# A nanobody against a MarR family regulator from Clostridioides difficile

The surface that the binder covers is largely helical, with aromatic and aliphatic side chains lying among charged and polar ones. It belongs to a MarR family winged helix-turn-helix transcriptional regulator from Clostridioides difficile, and the binder is a nanobody (VHH) of 122 residues.

Target sequence: MNSNSEEKLNDVFLQLMRIYFIRTHFYFDKLGLYHGQPQILFSLKMKDGQSQKELADKRKVKASTTTVMIKRMEKAGLVERKQDEKDQRVSRIFLTDKGLEICNKVEEFNKELERDFF

Starting nanobody: QVQLVESGGGLVQAGGSLRLSCAASGLTFDDYAMGWFRQAPGKEREFVAAITWLPATFYADSVKGRFTISRDNSKNTQYLQMNSLKPEDTAVYYCAALGLRDKETLEFEQYWGQGTQVTVSS

Backbone model:
Amino acid sequence: MNSNSEEKLNDVFLQLMRIYFIRTHFYFDKLGLYHGQPQILFSLKMKDGQSQKELADKRKVKASTTTVMIKRMEKAGLVERKQDEKDQRVSRIFLTDKGLEICNKVEEFNKELERDFF
Amino acid sequence: QVQLVESGGGLVQAGGSLRLSCAASGLTFDDYAMGWFRQAPGKEREFVAAITWLPATFYADSVKGRFTISRDNSKNTQYLQMNSLKPEDTAVYYCAALGLRDKETLEFEQYWGQGTQVTVSS
């Protein structure tokens, strides 16, 4: 009956994580965020002015995916691009006030989830 | 194909520390909640800690304040730092990944490592 015990544990863990994923997905959709964008925002909150290459390398995703994501985030007003002071061929990505506001909302949402689930 | 490989287990005296690692291949952490479970001989497997892609962290009450889960996306690896270890922490520790396979059907998928032994002597 070890399988029944593991199925019971998995059921509880799956139910908690299912609710977490659903609430997170709904909240991010409400904020207009796409998959992967919250990670970019928090990376920039930690260290603003990163290049697209730096952001792509940290996420271990295709460079083309990161480029499309940054362009969409810029269009949504979450980030802005500026040329690097030393190498104008390099774009540096900066968090906007709107982007920071979204980060703060997500952080508060996470605290609420943590209190509710654990 | 997804693989999770744990390392860093071993024998340590009570009060000591260990850091477990879980290297992942075939998935990216952006899509998964990563976690640790443990199983002592003759006992049910129990939840220890989890970290999500946001990230958000969760801990079992028995390890809160002593264990810290983290991840390094550049290495596709998650870690469990275990401090102030007690004999009751003795178990095989399993790395796990849980992800949403299909948002429309809410179908989930899960993957498990083979485990690493942690033994805490008094």

All structures here are computed, so every effect on binding is a prediction rather than a measurement. Residues are numbered sequentially along each chain, not by an antibody scheme.

## The binder's CDR loops

Step 1 makes L54H in CDR2, and predicted affinity is lower than that of the starting design. A polar imidazole replaces a hydrophobic side chain, but neither design can be placed reliably on the target, so contacts cannot explain the loss. The edit is dropped.

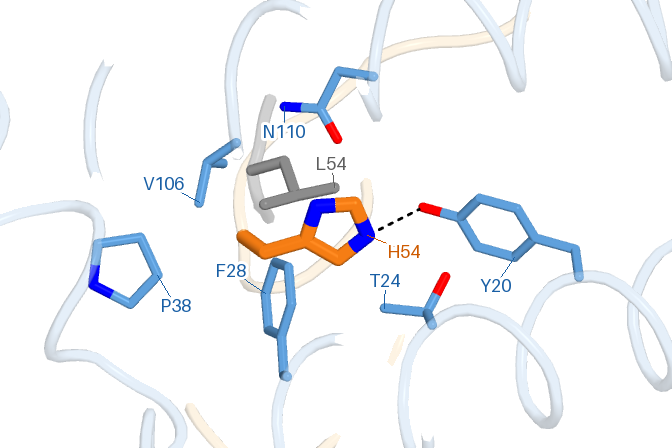
L54H is shown with target Tyr20, Phe28, Pro38 and Val106, with the old side chain gray, the new one orange and the target's residues blue. Only one of the repeated predictions is pictured each time, with dashes for its possible hydrogen bonds; the text goes by what most predictions agree on, which may be fewer bonds.

Following L98Y in CDR3, step 2, the target is expected to be bound about as well as before. The tyrosine lies against target Leu14, Met17, Arg18 and Phe21 and hydrogen-bonds to the backbone of Leu14 and Arg18. These contacts bring no clear advantage, and the binder keeps Leu98.

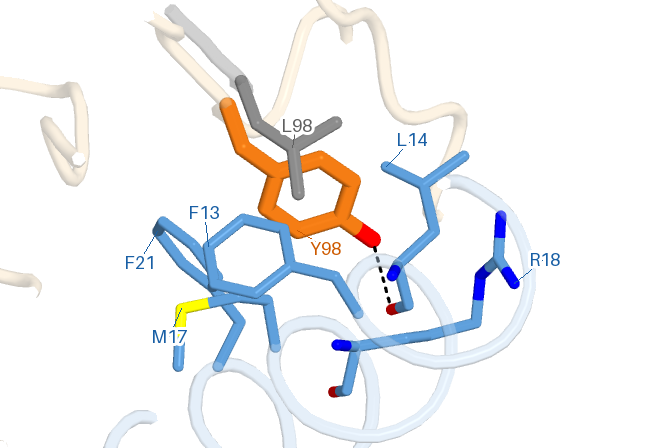
L98Y is shown with target Leu14, Met17, Arg18 and Phe21.

In step 3, D31N in CDR1 seems to leave modelled complex formation about unchanged. The amide removes a negative charge while preserving size, and the binder's placement stays uncertain. The edit is not kept.

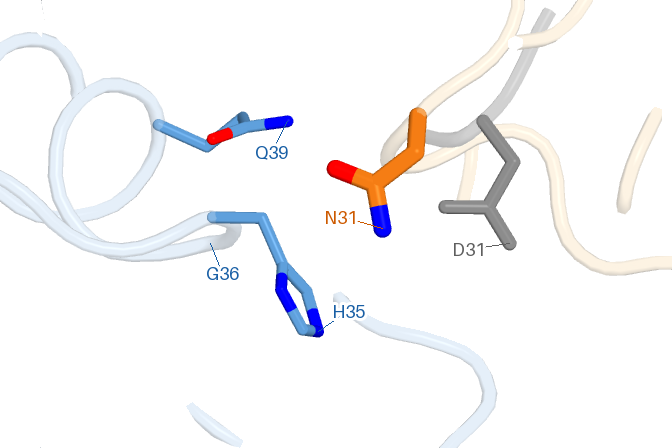
D31N is shown with target His35, Gly36 and Gln39.

Step 4 pairs D31K with L106G, and the change is predicted to hurt. One edit reverses a CDR1 charge and the other removes a hydrophobic CDR3 side chain. Their effects cannot be separated, there is no dependable geometry to inspect, and the starting design stands.

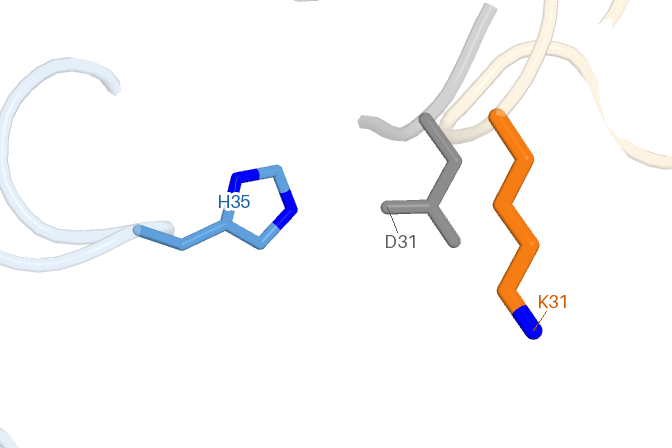
D31K is shown with target His35.

## CDR2 and the surface around target Phe42 and Phe118

Step 5 introduces W53Y and P55F, and the predicted hold on the target is far tighter. The binder now settles into a defined position. Its Tyr53 rests against target Tyr20, Phe21, His25 and Gln39 and hydrogen-bonds to Thr24 and His25, while its Phe55 meets target Phe42 and Met46. Tyrosine plausibly suits a site that mixes rings and polar groups, and phenylalanine a hydrophobic one, although this step cannot divide the credit. Both edits are carried forward.

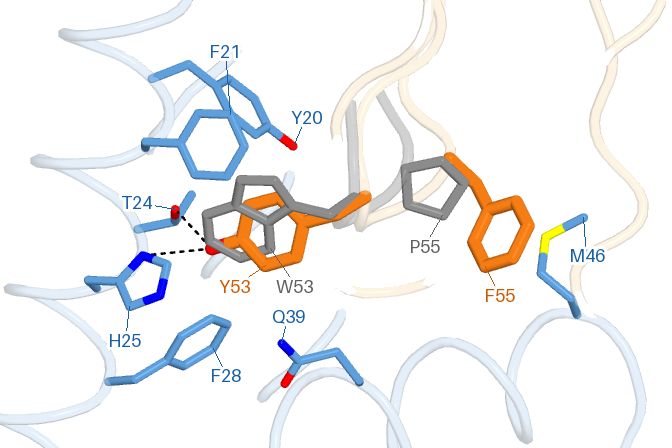
W53Y and P55F are shown with target Tyr20, Phe21, Thr24, His25, Gln39 and Met46.

Step 6 combines L54P and F58R, and predicted affinity is far lower than that of the best design so far. Binder Leu54 had contacted target Tyr20, Thr24, Phe28 and Phe42, and binder Phe58 had covered target Met17, Glu114 and Phe118. The variant has no reliable placement and is discarded. Proline may distort the loop, arginine may be costly to bury, or both.

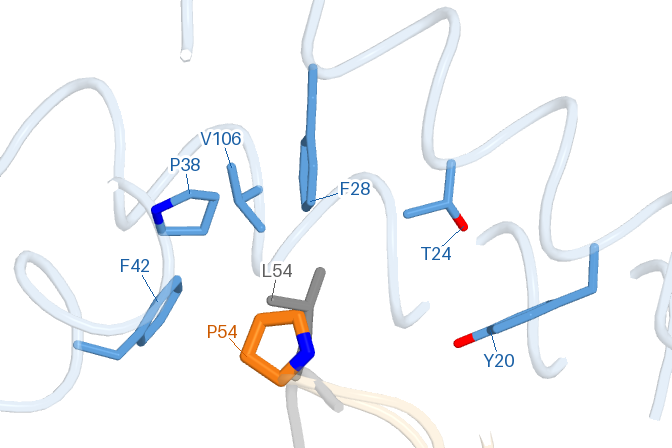
L54P is shown with target Tyr20, Thr24, Phe28 and Phe42.

After Y59F in step 7, the target is expected to be bound better. Binder Tyr59 has no persistent target contact, and the phenylalanine only grazes target Phe118, so direct contact explains little. Elsewhere, binder Thr28, Ala33 and Leu54 gain contacts with target Arg59, Met17 and Val106, respectively, while the losses include a salt bridge from binder Asp30 to target Arg59. Removing the hydroxyl may let the interface settle differently. The edit is kept.

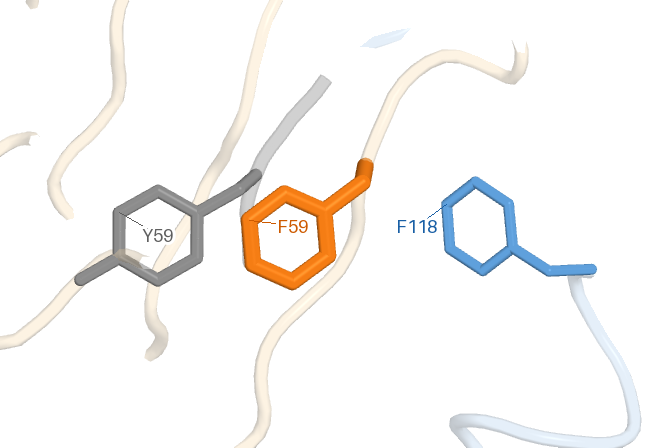
Y59F is shown with target Phe118.

Relative to the best design so far, F55G in step 8 is predicted to strongly disfavor complex formation. Glycine gives up the ring's contact with target Phe42, and binder Asp31 loses its polar links to target Gln39 and Arg59. Lost hydrophobic burial and a more flexible loop are both plausible causes. The binder retains Phe55.

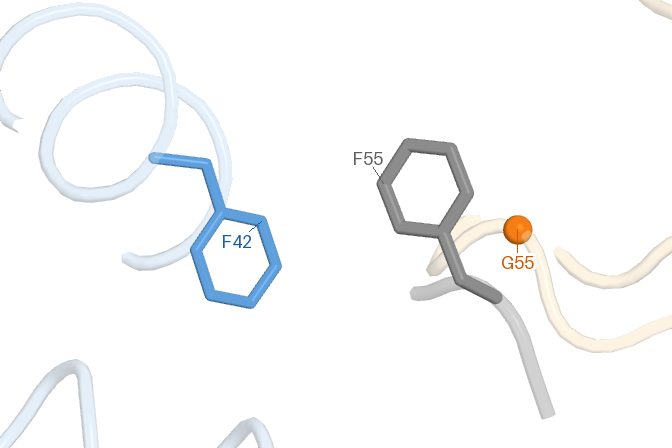
F55G is shown with target Phe42.

The F58V change of step 9 is predicted to hurt greatly. Binder Phe58 spans target Leu16, Met17, Glu114, Phe117 and Phe118, whereas valine reaches only Phe118. Although hydrophobic, valine appears too short to bridge this patch, and it is not adopted.

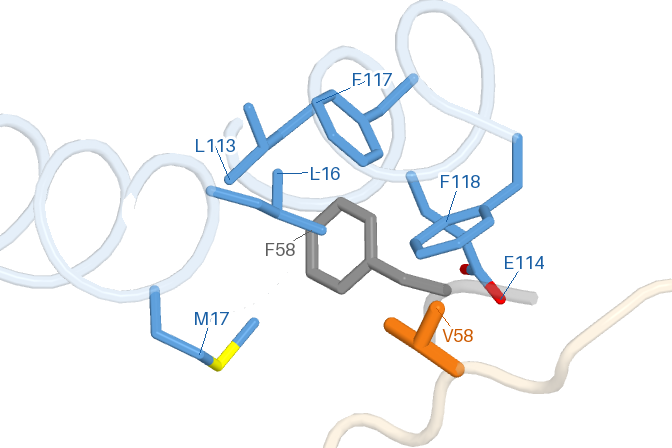
F58V is shown with target Leu16, Met17, Glu114, Phe117 and Phe118.

Step 10 makes L27E and L54M, and the modelled hold is looser. Binder Glu27 lies more closely against target Lys60 than the leucine did. Binder Met54 keeps target Phe28, Pro38 and Phe42 and the backbone hydrogen bond to Asn110, but trades Val106 for Gln39. The salt bridge from binder Asp31 to target Arg59 also goes. Neither edit can be singled out, and both are dropped.

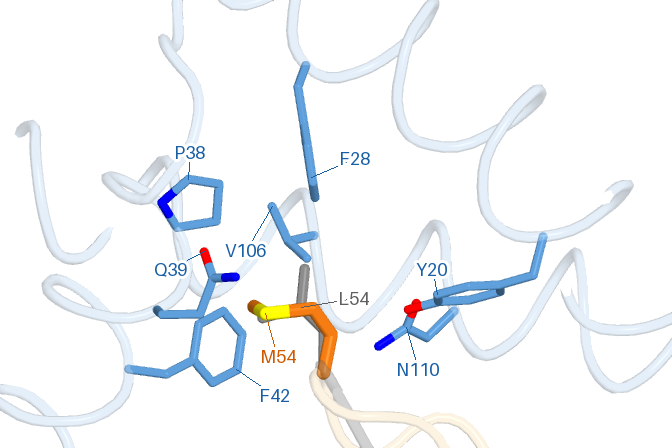
L54M is shown with target Phe28, Pro38, Gln39, Phe42 and Val106.

With F58G in step 11, computed affinity is far lower. The ring's broad contact shrinks to a glancing touch on target Phe118, and a new hydrogen bond from binder Lys64 to that residue's backbone does not appear to compensate. As with valine, the likely cost is leaving the hydrophobic patch uncovered. Binder Phe58 stays.

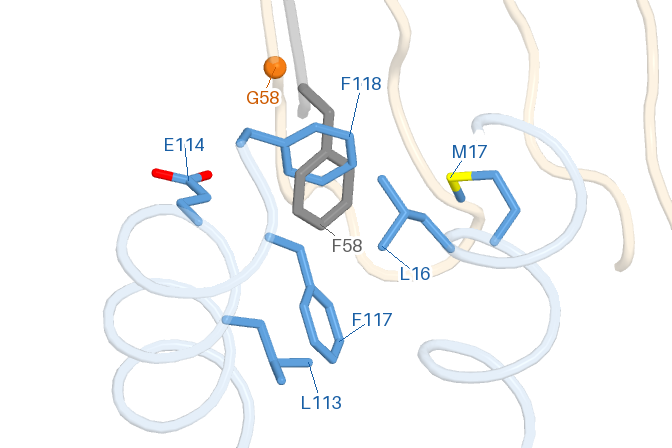
F58G is shown with target Leu16, Leu113, Phe117 and Phe118.

## The target helix bearing Met17, Tyr20 and Phe21, and its neighbors

Following T52I in step 12, the target is expected to be bound far worse. Binder Thr52 sits against target Met17 and Tyr20 and hydrogen-bonds to Tyr20, but with isoleucine the complex has no well-defined arrangement. Isoleucine keeps the branched shape and replaces the hydroxyl with an ethyl group, perhaps losing a polar anchor with nothing in return. The edit is discarded.

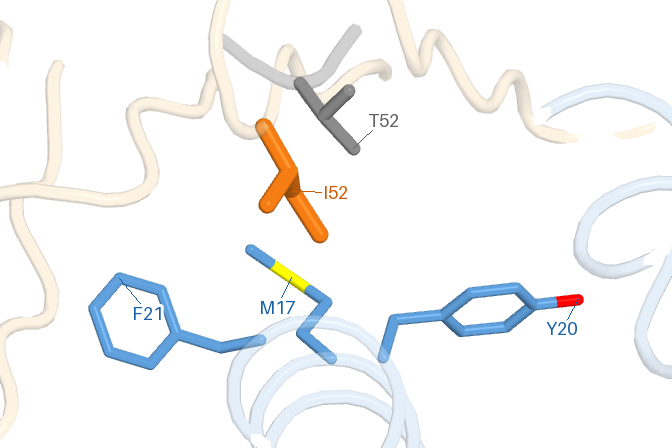
T52I is shown with target Met17, Tyr20 and Phe21.

In step 13, D30Q with G35Y seems to disfavor the modelled complex. Both positions go from marginal to fuller contact, binder Gln30 with target Gln39 and binder Tyr35 with target Phe13. The binder shifts, however, and its Asp31, Ala33 and Leu54 lose their respective interactions with target Arg59, Met17 and Val106. The local gains may come at the expense of the wider fit, and neither edit is kept.

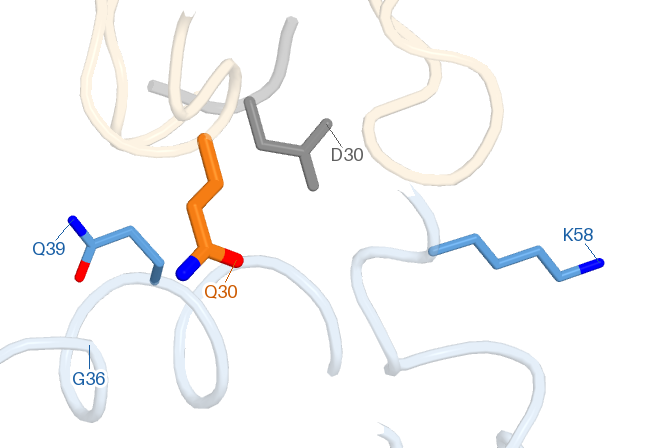
D30Q is shown with target Gly36, Gln39 and Lys58.

The L100R change in CDR3, step 14, is predicted to do essentially nothing. Arginine lies against target Phe21 as leucine does, presumably because its long stem and flat guanidinium group can also cover a ring. The binder keeps Leu100.

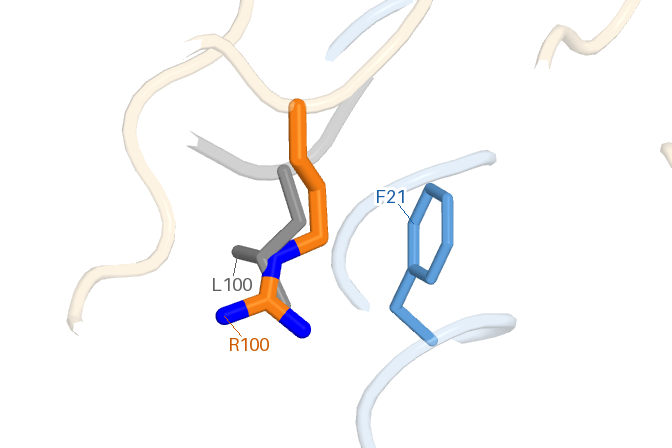
L100R is shown with target Phe21.

Step 15 joins T52W with Y53I, and the predicted hold is neither clearly tighter nor looser. Binder Trp52 covers target Met17, Tyr20 and Phe21. It loses the hydrogen bond to Tyr20 but takes over the one that binder Tyr53 made to target Thr24, while binder Ile53 meets target Phe21 and Phe28. The job of the hydrogen-bonding ring thus seems to move one position along the loop. The pair is not carried forward.

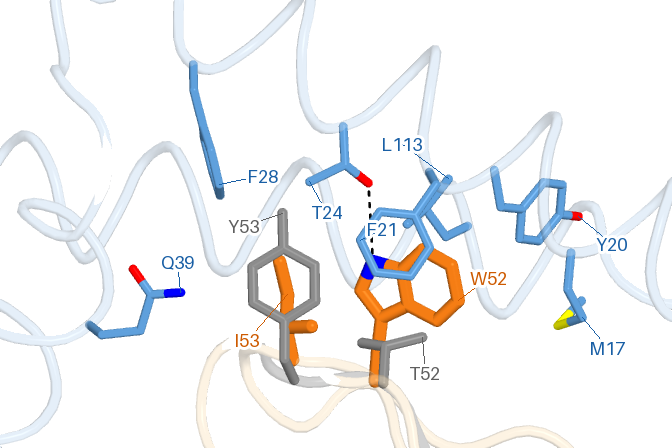
T52W and Y53I are shown with target Met17, Tyr20, Phe21, Thr24 and Phe28.

For T52F with A56L, step 16, predicted affinity is far lower than that of the best design so far. Binder Phe52 reaches target Met17, Tyr20 and Phe21 but, unlike threonine or tryptophan, makes no hydrogen bond. Binder Leu56 touches only target Asn110, where alanine also met Tyr20 and Glu114, and the whole binder moves. The missing polar group or crowding at position 56 could be responsible, and both edits are dropped.

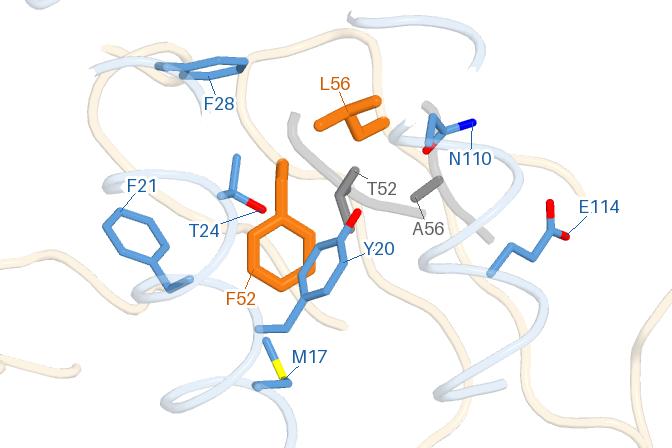
T52F and A56L are shown with target Met17, Tyr20, Phe21, Asn110 and Glu114.

After L54V in step 17, the target is expected to be bound less well. Valine keeps target Phe28, Phe42 and Val106 and the backbone hydrogen bond to Asn110, but no longer reaches Pro38. Nearby, binder Thr52 loses target Met17 and binder Tyr53 loses target Tyr20. Leucine's length and shape seem to fit this pocket better, and it remains.

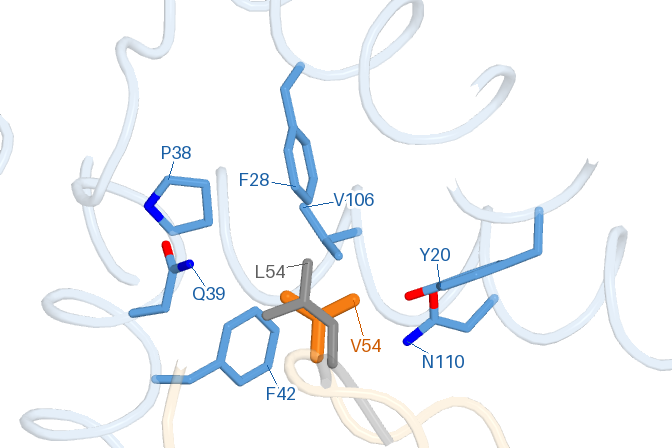
L54V is shown with target Phe28, Pro38, Phe42, Val106 and Asn110.

## The surface near the target's chain ends

Relative to the best design so far, Q110K in step 18 is predicted to favor complex formation. Binder Gln110, in CDR3, only brushes target Asn4 and Leu9, whereas lysine forms a salt bridge with target Asp11. That charge pairing is a likely source of the gain, although other contacts change too. Binder Ala33 and Ala96 now meet target Phe13, and binder Tyr53 gains target Met17 while losing Phe21, Gln39 and its hydrogen bond to Thr24. The edit is kept.

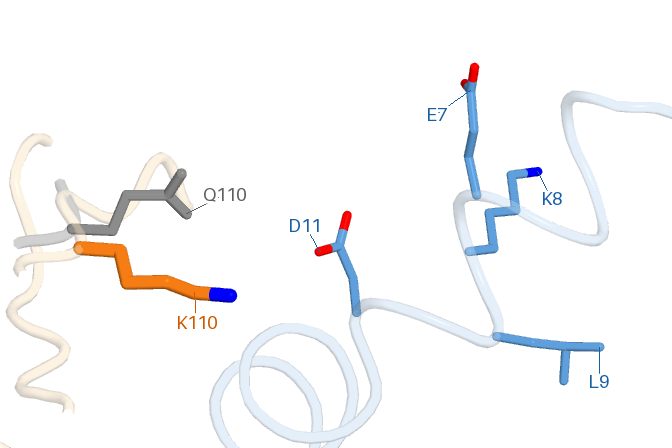
Q110K is shown with target Glu7, Lys8, Leu9 and Asp11.

The F58I change of step 19 is predicted to hurt severely. Binder Phe58 at this stage contacts target Leu16, Leu113, Glu114, Phe117 and Phe118, while isoleucine finds only Met17 and Phe118. The binder shifts, and its Ala33 parts from target Phe13 and Met17. Even a sizeable aliphatic group seems unable to replace the flat ring, and the edit is dropped.

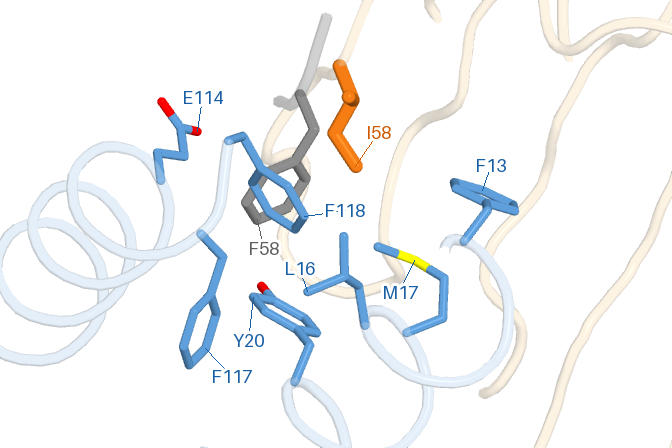
F58I is shown with target Leu16, Met17, Glu114, Phe117 and Phe118.

## The whole interface

The best design overall comes from step 18. It carries W53Y, P55F, Y59F and Q110K, has a confidently modelled interface, and is predicted to bind far better than the starting nanobody.

Final sequence: QVQLVESGGGLVQAGGSLRLSCAASGLTFDDYAMGWFRQAPGKEREFVAAITYLFATFFADSVKGRFTISRDNSKNTQYLQMNSLKPEDTAVYYCAALGLRDKETLEFEKYWGQGTQVTVSS

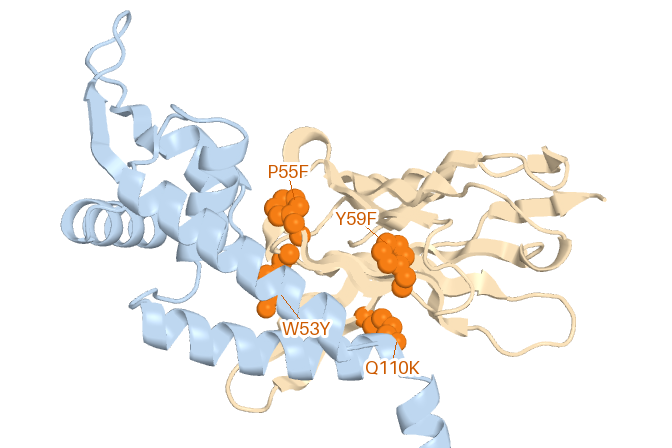
The final complex is shown with the target pale blue, the binder pale orange and the side chains that differ from the start as orange spheres.

The predictions favor a binder whose CDR2 covers the target's hydrophobic patches with closely fitting side chains. They call for phenylalanine at binder position 58 against target Leu16, Phe117 and Phe118, phenylalanine at 55 against target Phe42, and leucine at 54 among target Phe28, Pro38 and Phe42. Beside target Met17 and Tyr20, they favor a side chain able to hydrogen-bond at binder position 52 and a ring at 52 or 53, with Thr52 plus Tyr53 and Trp52 plus Ile53 faring about equally.

Around this core, the models prefer lysine at binder position 110, opposite target Asp11, and phenylalanine over tyrosine at binder position 59, for reasons that remain unclear. In the final model, binder Asp30 and Asp31 pair with target Lys58 and Arg59, and binder Leu98, Leu106 and Phe108 cover the target helix from Phe13 to Ile22, although no step establishes that these residues are required. Binder position 100 accepts leucine or arginine.

The predictions disfavor glycine at binder position 55, glycine or a branched aliphatic side chain at 58, isoleucine at 52, and histidine or valine at 54. They also argue against added bulk that gains a local contact while moving the binder off those it already makes.